Engineer: The target is a VOC domain-containing protein from Salinibacter ruber: MPSLIGGTSMRSPEGEGLVVGALTRDFTSQTQPFFEAPRVRLFVRKRHASFHVPLSTMAQIEHAALWTSDLEQAREFYETYFGAEAGTRYRSEKKDFTSYFLSFDSGARLELMHTSDLEEASASEGTELEGYDHLALSVGSEAEVDRRTRTLRRDGYEVVGEPRRTGDGYYESVVLDPDGNRVEITV

The starting minibinder is: RPFSELSEAEQRAEYDAAYEKFVRESGGEEAARRYASLSEGEKRRLRIKFNKWLYRNYGLPPKHYVHLR

In silico complex, binder last:
Amino acid sequence: MPSLIGGTSMRSPEGEGLVVGALTRDFTSQTQPFFEAPRVRLFVRKRHASFHVPLSTMAQIEHAALWTSDLEQAREFYETYFGAEAGTRYRSEKKDFTSYFLSFDSGARLELMHTSDLEEASASEGTELEGYDHLALSVGSEAEVDRRTRTLRRDGYEVVGEPRRTGDGYYESVVLDPDGNRVEITV
Amino acid sequence: RPFSELSEAEQRAEYDAAYEKFVRESGGEEAARRYASLSEGEKRRLRIKFNKWLYRNYGLPPKHYVHLR
Repeated sequence: MPSLIGGTSMRSPEGEGLVVGALTRDFTSQTQPFFEAPRVRLFVRKRHASFHVPLSTMAQIEHAALWTSDLEQAREFYETYFGAEAGTRYRSEKKDFTSYFLSFDSGARLELMHTSDLEEASASEGTELEGYDHLALSVGSEAEVDRRTRTLRRDGYEVVGEPRRTGDGYYESVVLDPDGNRVEITV
Repeated sequence: RPFSELSEAEQRAEYDAAYEKFVRESGGEEAARRYASLSEGEKRRLRIKFNKWLYRNYGLPPKHYVHLR
């Protein structure tokens, strides 16, 4: 199917993703969003190009990572529906590990990781599980939330949260990526 | 013929045949359980697994009606 190509010489660490990406849980179609999740202000702070950058500067999310059982399928999903840009595919010389880093306009990245002996995620019924719950992607407007949700549903992806205004003032939907991870599509 | 040029009935038959092959290749767990008897969470995991298998083996997009059987 896809194809391509590697481009950049970005170095990836070996694939033990110590920072686990937003692993989603299977939910019935009625899931609650994060209770009172604050808005994340990414990259909006002005930074001075200072010779004395403070050691106490606020950390930034550099990336989150997820395991996928099909690296190219996951890459195509995020590129096609969210405009992500994949860097060069990484392949470890020492172990069965391949990955992509996907870039978004914010500067934060999503790492897709694959190894051939992944364990399948467990089934879950309407119960919240400890851990990362979802990845939220801002698409700029309520109209874009609606449009992307409709497109994903048309193309056979599961919509587990219909576009709606939340009690804490956001407008969002939730879909599943090819591995069943929850992707929250928000303004 | 390309899958996209098949009629709806032909596409459905292709998906049904693919699901039967998937069940045979997945070993006894899926073969031993009927789709209708699974919980909704189990159905979701099975759909995800089948759709990954479809993509890998045929390059086909996901299809939510493949929960037959």

Analyst: Every structure and binding outcome here is a computed prediction, with nothing measured.

Engineer: What do the binder edits R44Y and G59V do in the first trial?

Analyst: R44, in helix 3, forms a salt bridge with target E158 and rests against L176, while loop residue G59 has no steady contact. Predicted binding is much weaker, with no reliable pose. Losing the charge pair is a plausible cause, though G59V may contribute.

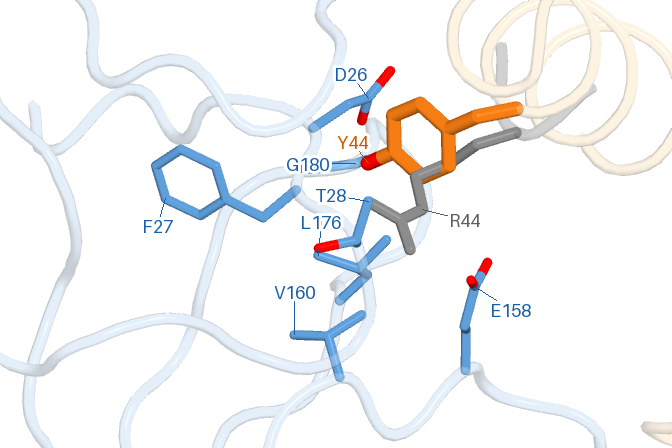
R44Y near target E158 and L176, with the old side chain gray, the new one orange and target residues blue. Only one of the repeated predictions is pictured each time, with dashes for its possible hydrogen bonds; only those that persist from model to model count as bonds in the text.

Engineer: What about P61N?

Analyst: This loop proline only grazes target D155. The edit is predicted to diminish binding sharply. No convincing complex emerges, which so slight a contact doesn't explain.

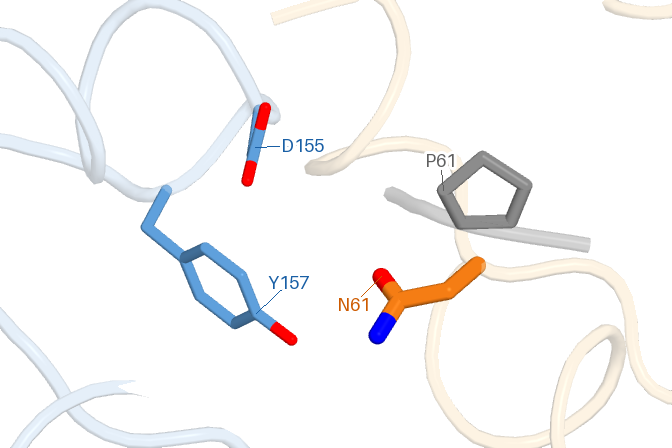
P61N near target D155 and Y157.

Engineer: And G41S with I48F?

Analyst: In helix 3, the G41 backbone hydrogen-bonds to target E125, and I48 lies against target D179 and G180. Predicted binding is essentially unchanged. In a different pose, S41 touches E125 and F48 meets target L176, P178 and G180, perhaps an even trade. The starting design remains the parent sequence.

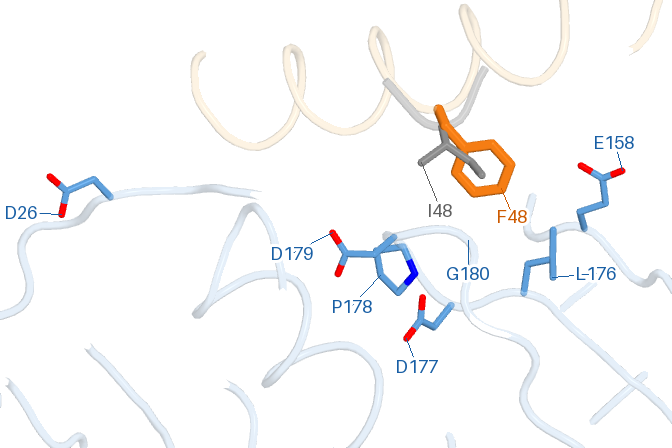
I48F near target L176, P178 and G180.

Engineer: How do W53Y, R56K and P61N fare together?

Analyst: In helix 3, W53 has no steady contact and R56 brushes target D70, while P61 grazes target D155. Predicted binding is much stronger, making this the parent sequence. As the pose shifts, N61 hydrogen-bonds to target Q73, binder K52 settles against target S69, and binder K63 meets D155 with a backbone-to-backbone hydrogen bond. G41 loses its bond to target E125. Since P61N alone is harmful, the gain seems to need one or both accompanying edits.

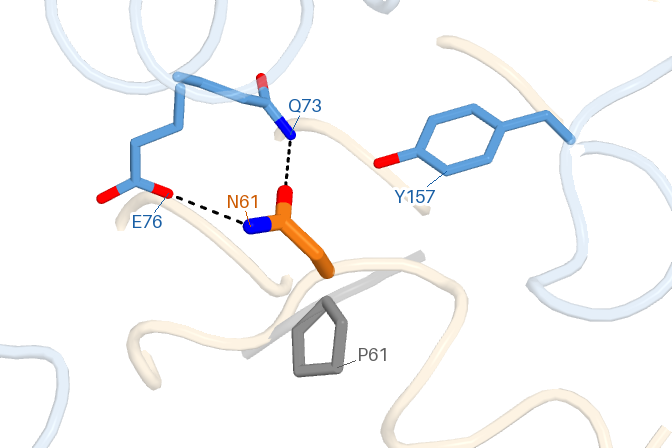
P61N near target Q73, E76 and Y157.

Engineer: What happens with L6A, Y55M and P62F?

Analyst: Loop residue L6 has no steady contact. Y55, in helix 3, lies against target D70, Q73 and E76, hydrogen-bonding to E76. P62, in helix 4, touches target G156 and Y157. Predicted binding is greatly reduced, and the pose is uncertain. Methionine lacks tyrosine's hydrogen-bond donor, which may matter, but any of the three edits could be responsible.

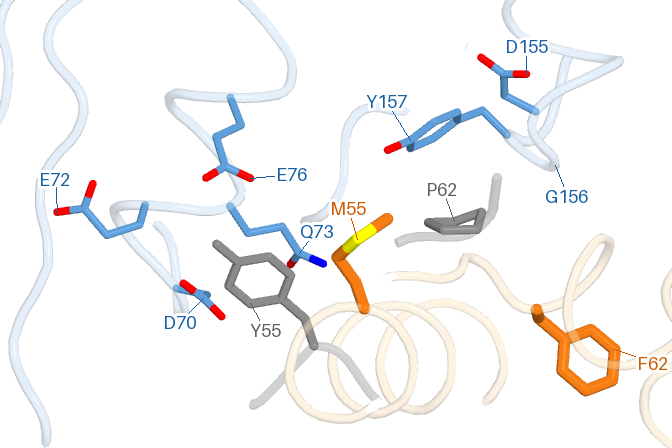
Y55M and P62F near target E76, G156 and Y157.

Engineer: What about Y15D, K56R and L68I?

Analyst: Y15 in helix 1 and L68 in helix 4 have no lasting target partners, and K56 only skims target D70. Predicted binding is far weaker, with no dependable pose. That fits a preference for lysine at 56 without isolating it.

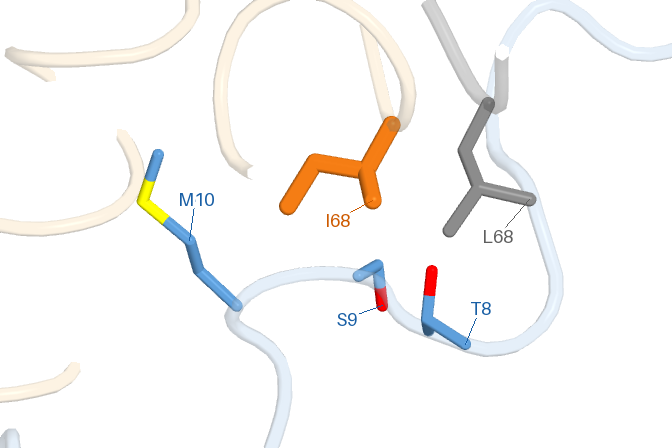
L68I near target T8, S9 and M10.

Engineer: And N51T alone?

Analyst: N51, in helix 3, scarcely reaches target Q73. The edit is predicted to diminish binding greatly, leaving the binder's placement unresolved. Contacts don't explain this, though beta-branched threonine may suit the helix poorly.

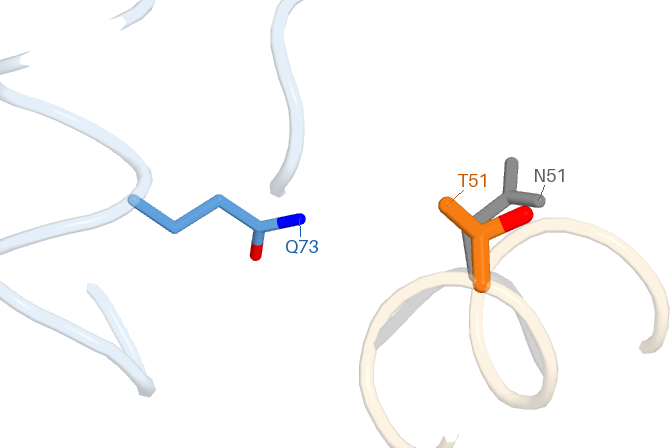
N51T near target Q73.

Engineer: How does R12V fare?

Analyst: R12 sits in helix 1 without a steady target contact. Predicted binding is much reduced, and no clear pose emerges. The interface offers no explanation, so the effect may involve the binder's own fold.

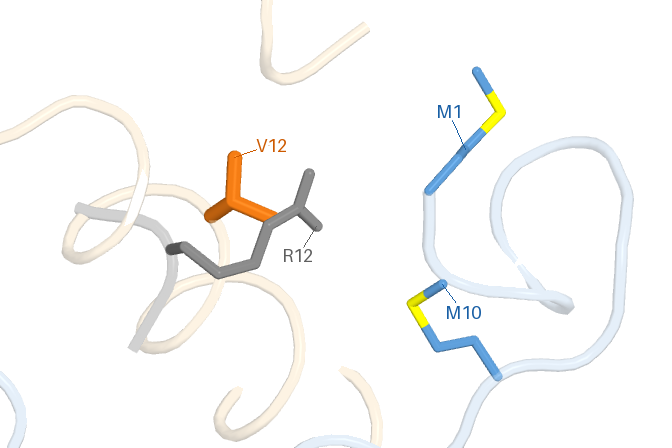
R12V near target M1 and M10.

Engineer: What does P62N do?

Analyst: P62 rests against the target loop at G156 and Y157. Predicted binding is improved, and the edit joins the parent sequence. N62 keeps both contacts and adds a hydrogen bond to the G156 backbone, while the shifted pose costs binder K52 its packing against target S69. The amide probably helps because it can bond to exposed backbone, which proline's ring cannot.

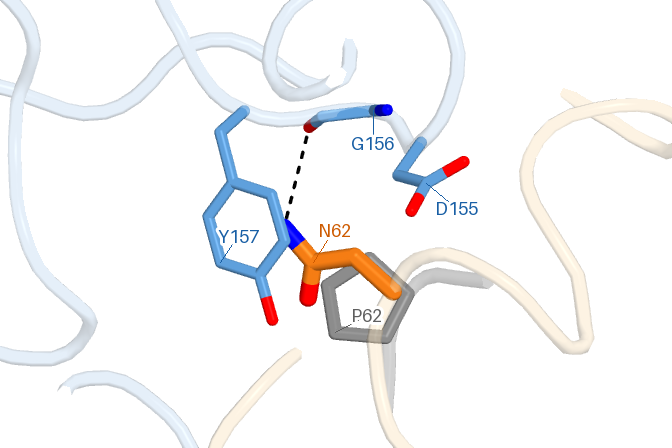
P62N near target G156 and Y157.

Engineer: And R69E?

Analyst: R69, at the binder's C-terminus, hydrogen-bonds to the backbone of target G156. Predicted binding is far weaker, without a trustworthy pose. Glutamate cannot donate a hydrogen bond as arginine does, and its charge may suit this acidic surface poorly.

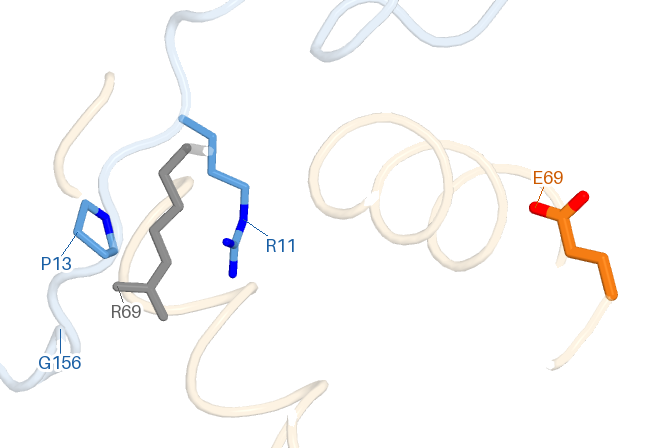
R69E near target R11, P13 and G156.

Engineer: What about R24H with K52D?

Analyst: R24, in helix 1, has no stable contact. K52, in helix 3, hydrogen-bonds to target S69 and forms a salt bridge with D179. The pair is predicted to diminish binding severely, leaving no reliable pose. Aspartate probably turns attraction to D179 into repulsion, although R24H cannot be excluded.

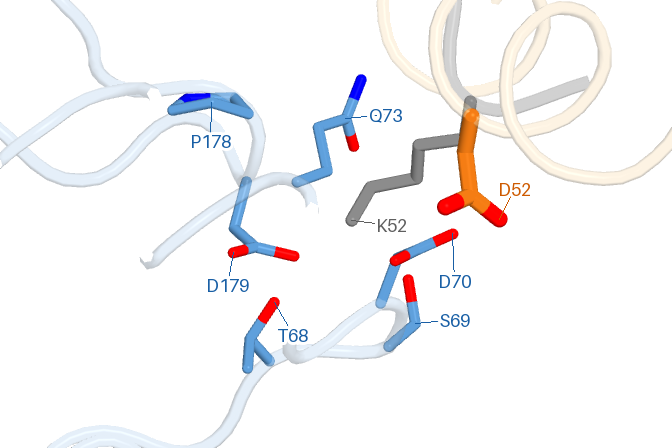
K52D near target S69 and D179.

Engineer: How do E40K and R44D fare?

Analyst: E40, in helix 3, brushes target E125, while R44 pairs with target E158 and touches L176. Predicted binding is reduced. In a shifted pose, K40 takes over the salt bridge, but D44 puts a negative charge near E158. The replacement bridge apparently falls short of compensating.

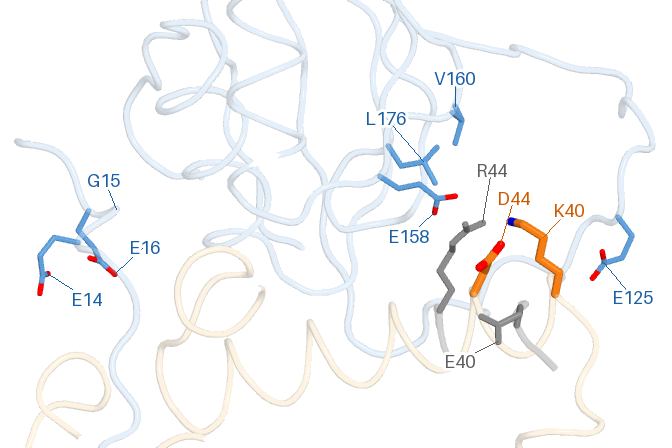
R44D and E40K near target E125, E158 and L176.

Engineer: What happens with E20N, R44F and R69Q?

Analyst: E20, in helix 1, has no steady partner, R44 bridges to target E158, and R69 bonds to target G156. Predicted binding is much weaker. The pose moves, and F44 nestles against target M10, L176 and G180, while N20 and Q69 make no lasting contact. Binder R47 gains target I5, but binder R45 leaves target S122 and A123. Aromatic packing seems a poor substitute for the salt bridge, though the edits aren't separated.

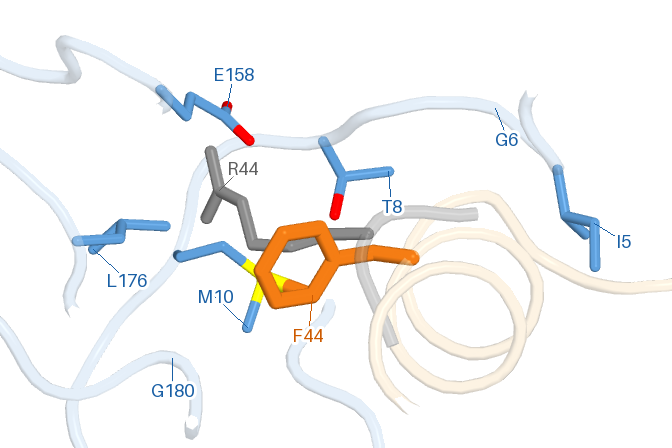
R44F near target M10, E158, L176 and G180.

Engineer: And R47Y?

Analyst: R47, in helix 3, lies along target R11, S12 and P13 and forms another salt bridge with E158. Predicted binding is sharply reduced, with the pose in doubt. Neutral tyrosine cannot keep that bridge, suggesting that positive charge matters here.

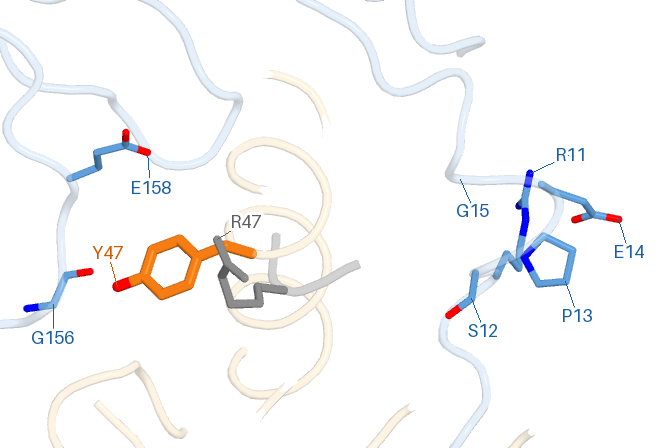
R47Y near target R11, S12, P13 and E158.

Engineer: What about Y55H with V66A?

Analyst: Y55 touches target D70, E72, Q73 and E76, hydrogen-bonding to E76. V66, in helix 4, touches target D155 and G156. These edits are predicted to boost binding, and both enter the parent sequence. H55 hydrogen-bonds to D70 as well as E76, and A66 retains D155. The pose adjusts so that binder K52 bonds to target Q73 instead of S69, while binder K56 bonds to the S69 backbone and touches D70. Binder R69 releases G156. Histidine's compact polar ring may fit this acidic patch better, but V66A could share the credit.

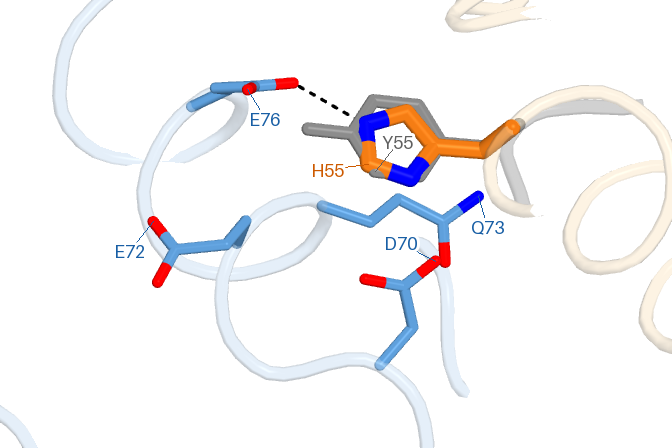
Y55H near target D70, E72, Q73 and E76.

Engineer: How do Y19L and G28S fare?

Analyst: Neither Y19 in helix 1 nor G28 in helix 2 steadily touches the target. Predicted binding is about the same, so the parent sequence stays. L19 reaches target S3 and L4, S28 finds no partner, and binder E42 no longer sits near the like charge of target E125. These changes apparently add little overall.

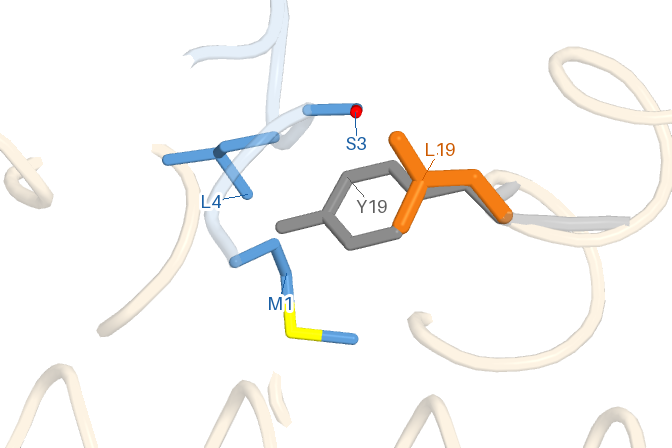
Y19L near target M1, S3 and L4.

Engineer: And G41D, R45N and R47Q?

Analyst: All lie in helix 3. G41 grazes target A123 and S124. R45 touches target S122 and A123 and bonds to the D179 backbone, while R47 pairs with target E158. Predicted binding is weaker. D41 touches S124, N45 keeps its packing without the bond, and Q47 has no steady contact. The shifted pose restores the bonds from binder K52 and R69 to target S69 and G156, but breaks those from binder S39 and K52 to target E125 and Q73. Removing two arginines and adding an aspartate probably weakens attraction to this acidic surface.

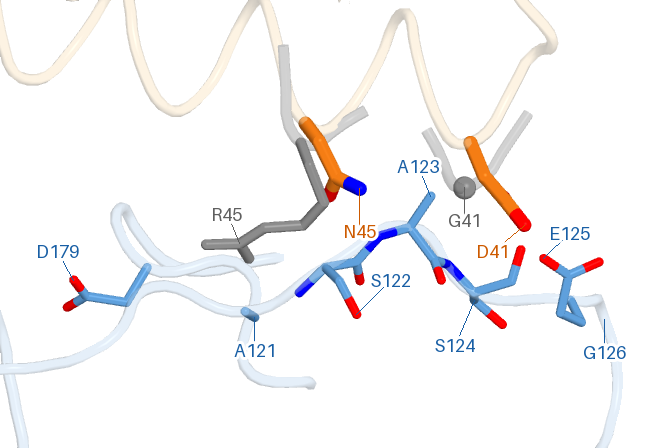
R45N and G41D near target S122, A123, S124 and D179.

Engineer: Which design is best overall?

Analyst: The one carrying W53Y, Y55H, R56K, P61N, P62N and V66A, whose modelled interface is confident and whose predicted binding is much stronger than at the start: RPFSELSEAEQRAEYDAAYEKFVRESGGEEAARRYASLSEGEKRRLRIKFNKYLHKNYGLNNKHYAHLR

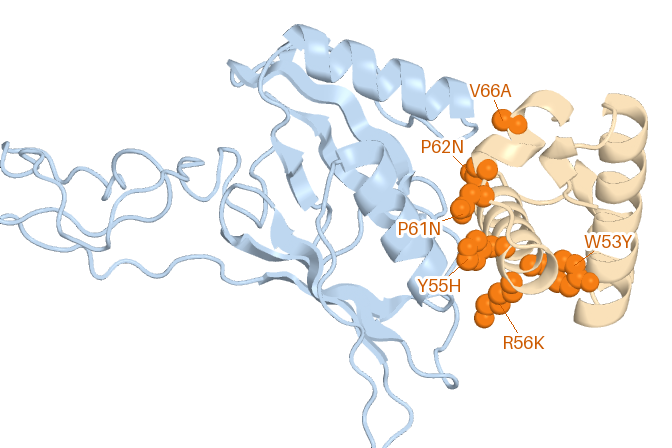
The final complex, with the target pale blue, the binder pale orange and side chains that differ from the start as orange spheres.

Engineer: What does this target want from a binder?

Analyst: The predictions favor long, positive side chains along helix 3, with binder R44 and R47 facing target E158, and binder R45 and K52 engaging target D179. Binder K49 also pairs with target E120, though no trial tests it. Binder position 48 supplies hydrophobic packing and appears to tolerate phenylalanine.

Further along, they favor polar hydrogen bonders: H55 for target D70 and E76, K56 for the target S69 backbone, N61 for target E76 in the final pose, and N62 for the target G156 backbone. Only N62 shows a predicted gain as a single edit, and N61 seems to depend on its context. Binder K63 and A66 complete the contact at target D155.

The predictions argue against swapping the interface's positive residues for acidic or neutral ones, including aromatics. They also favor keeping binder R12, N51 and R69, since even a residue with little target contact can be costly to change.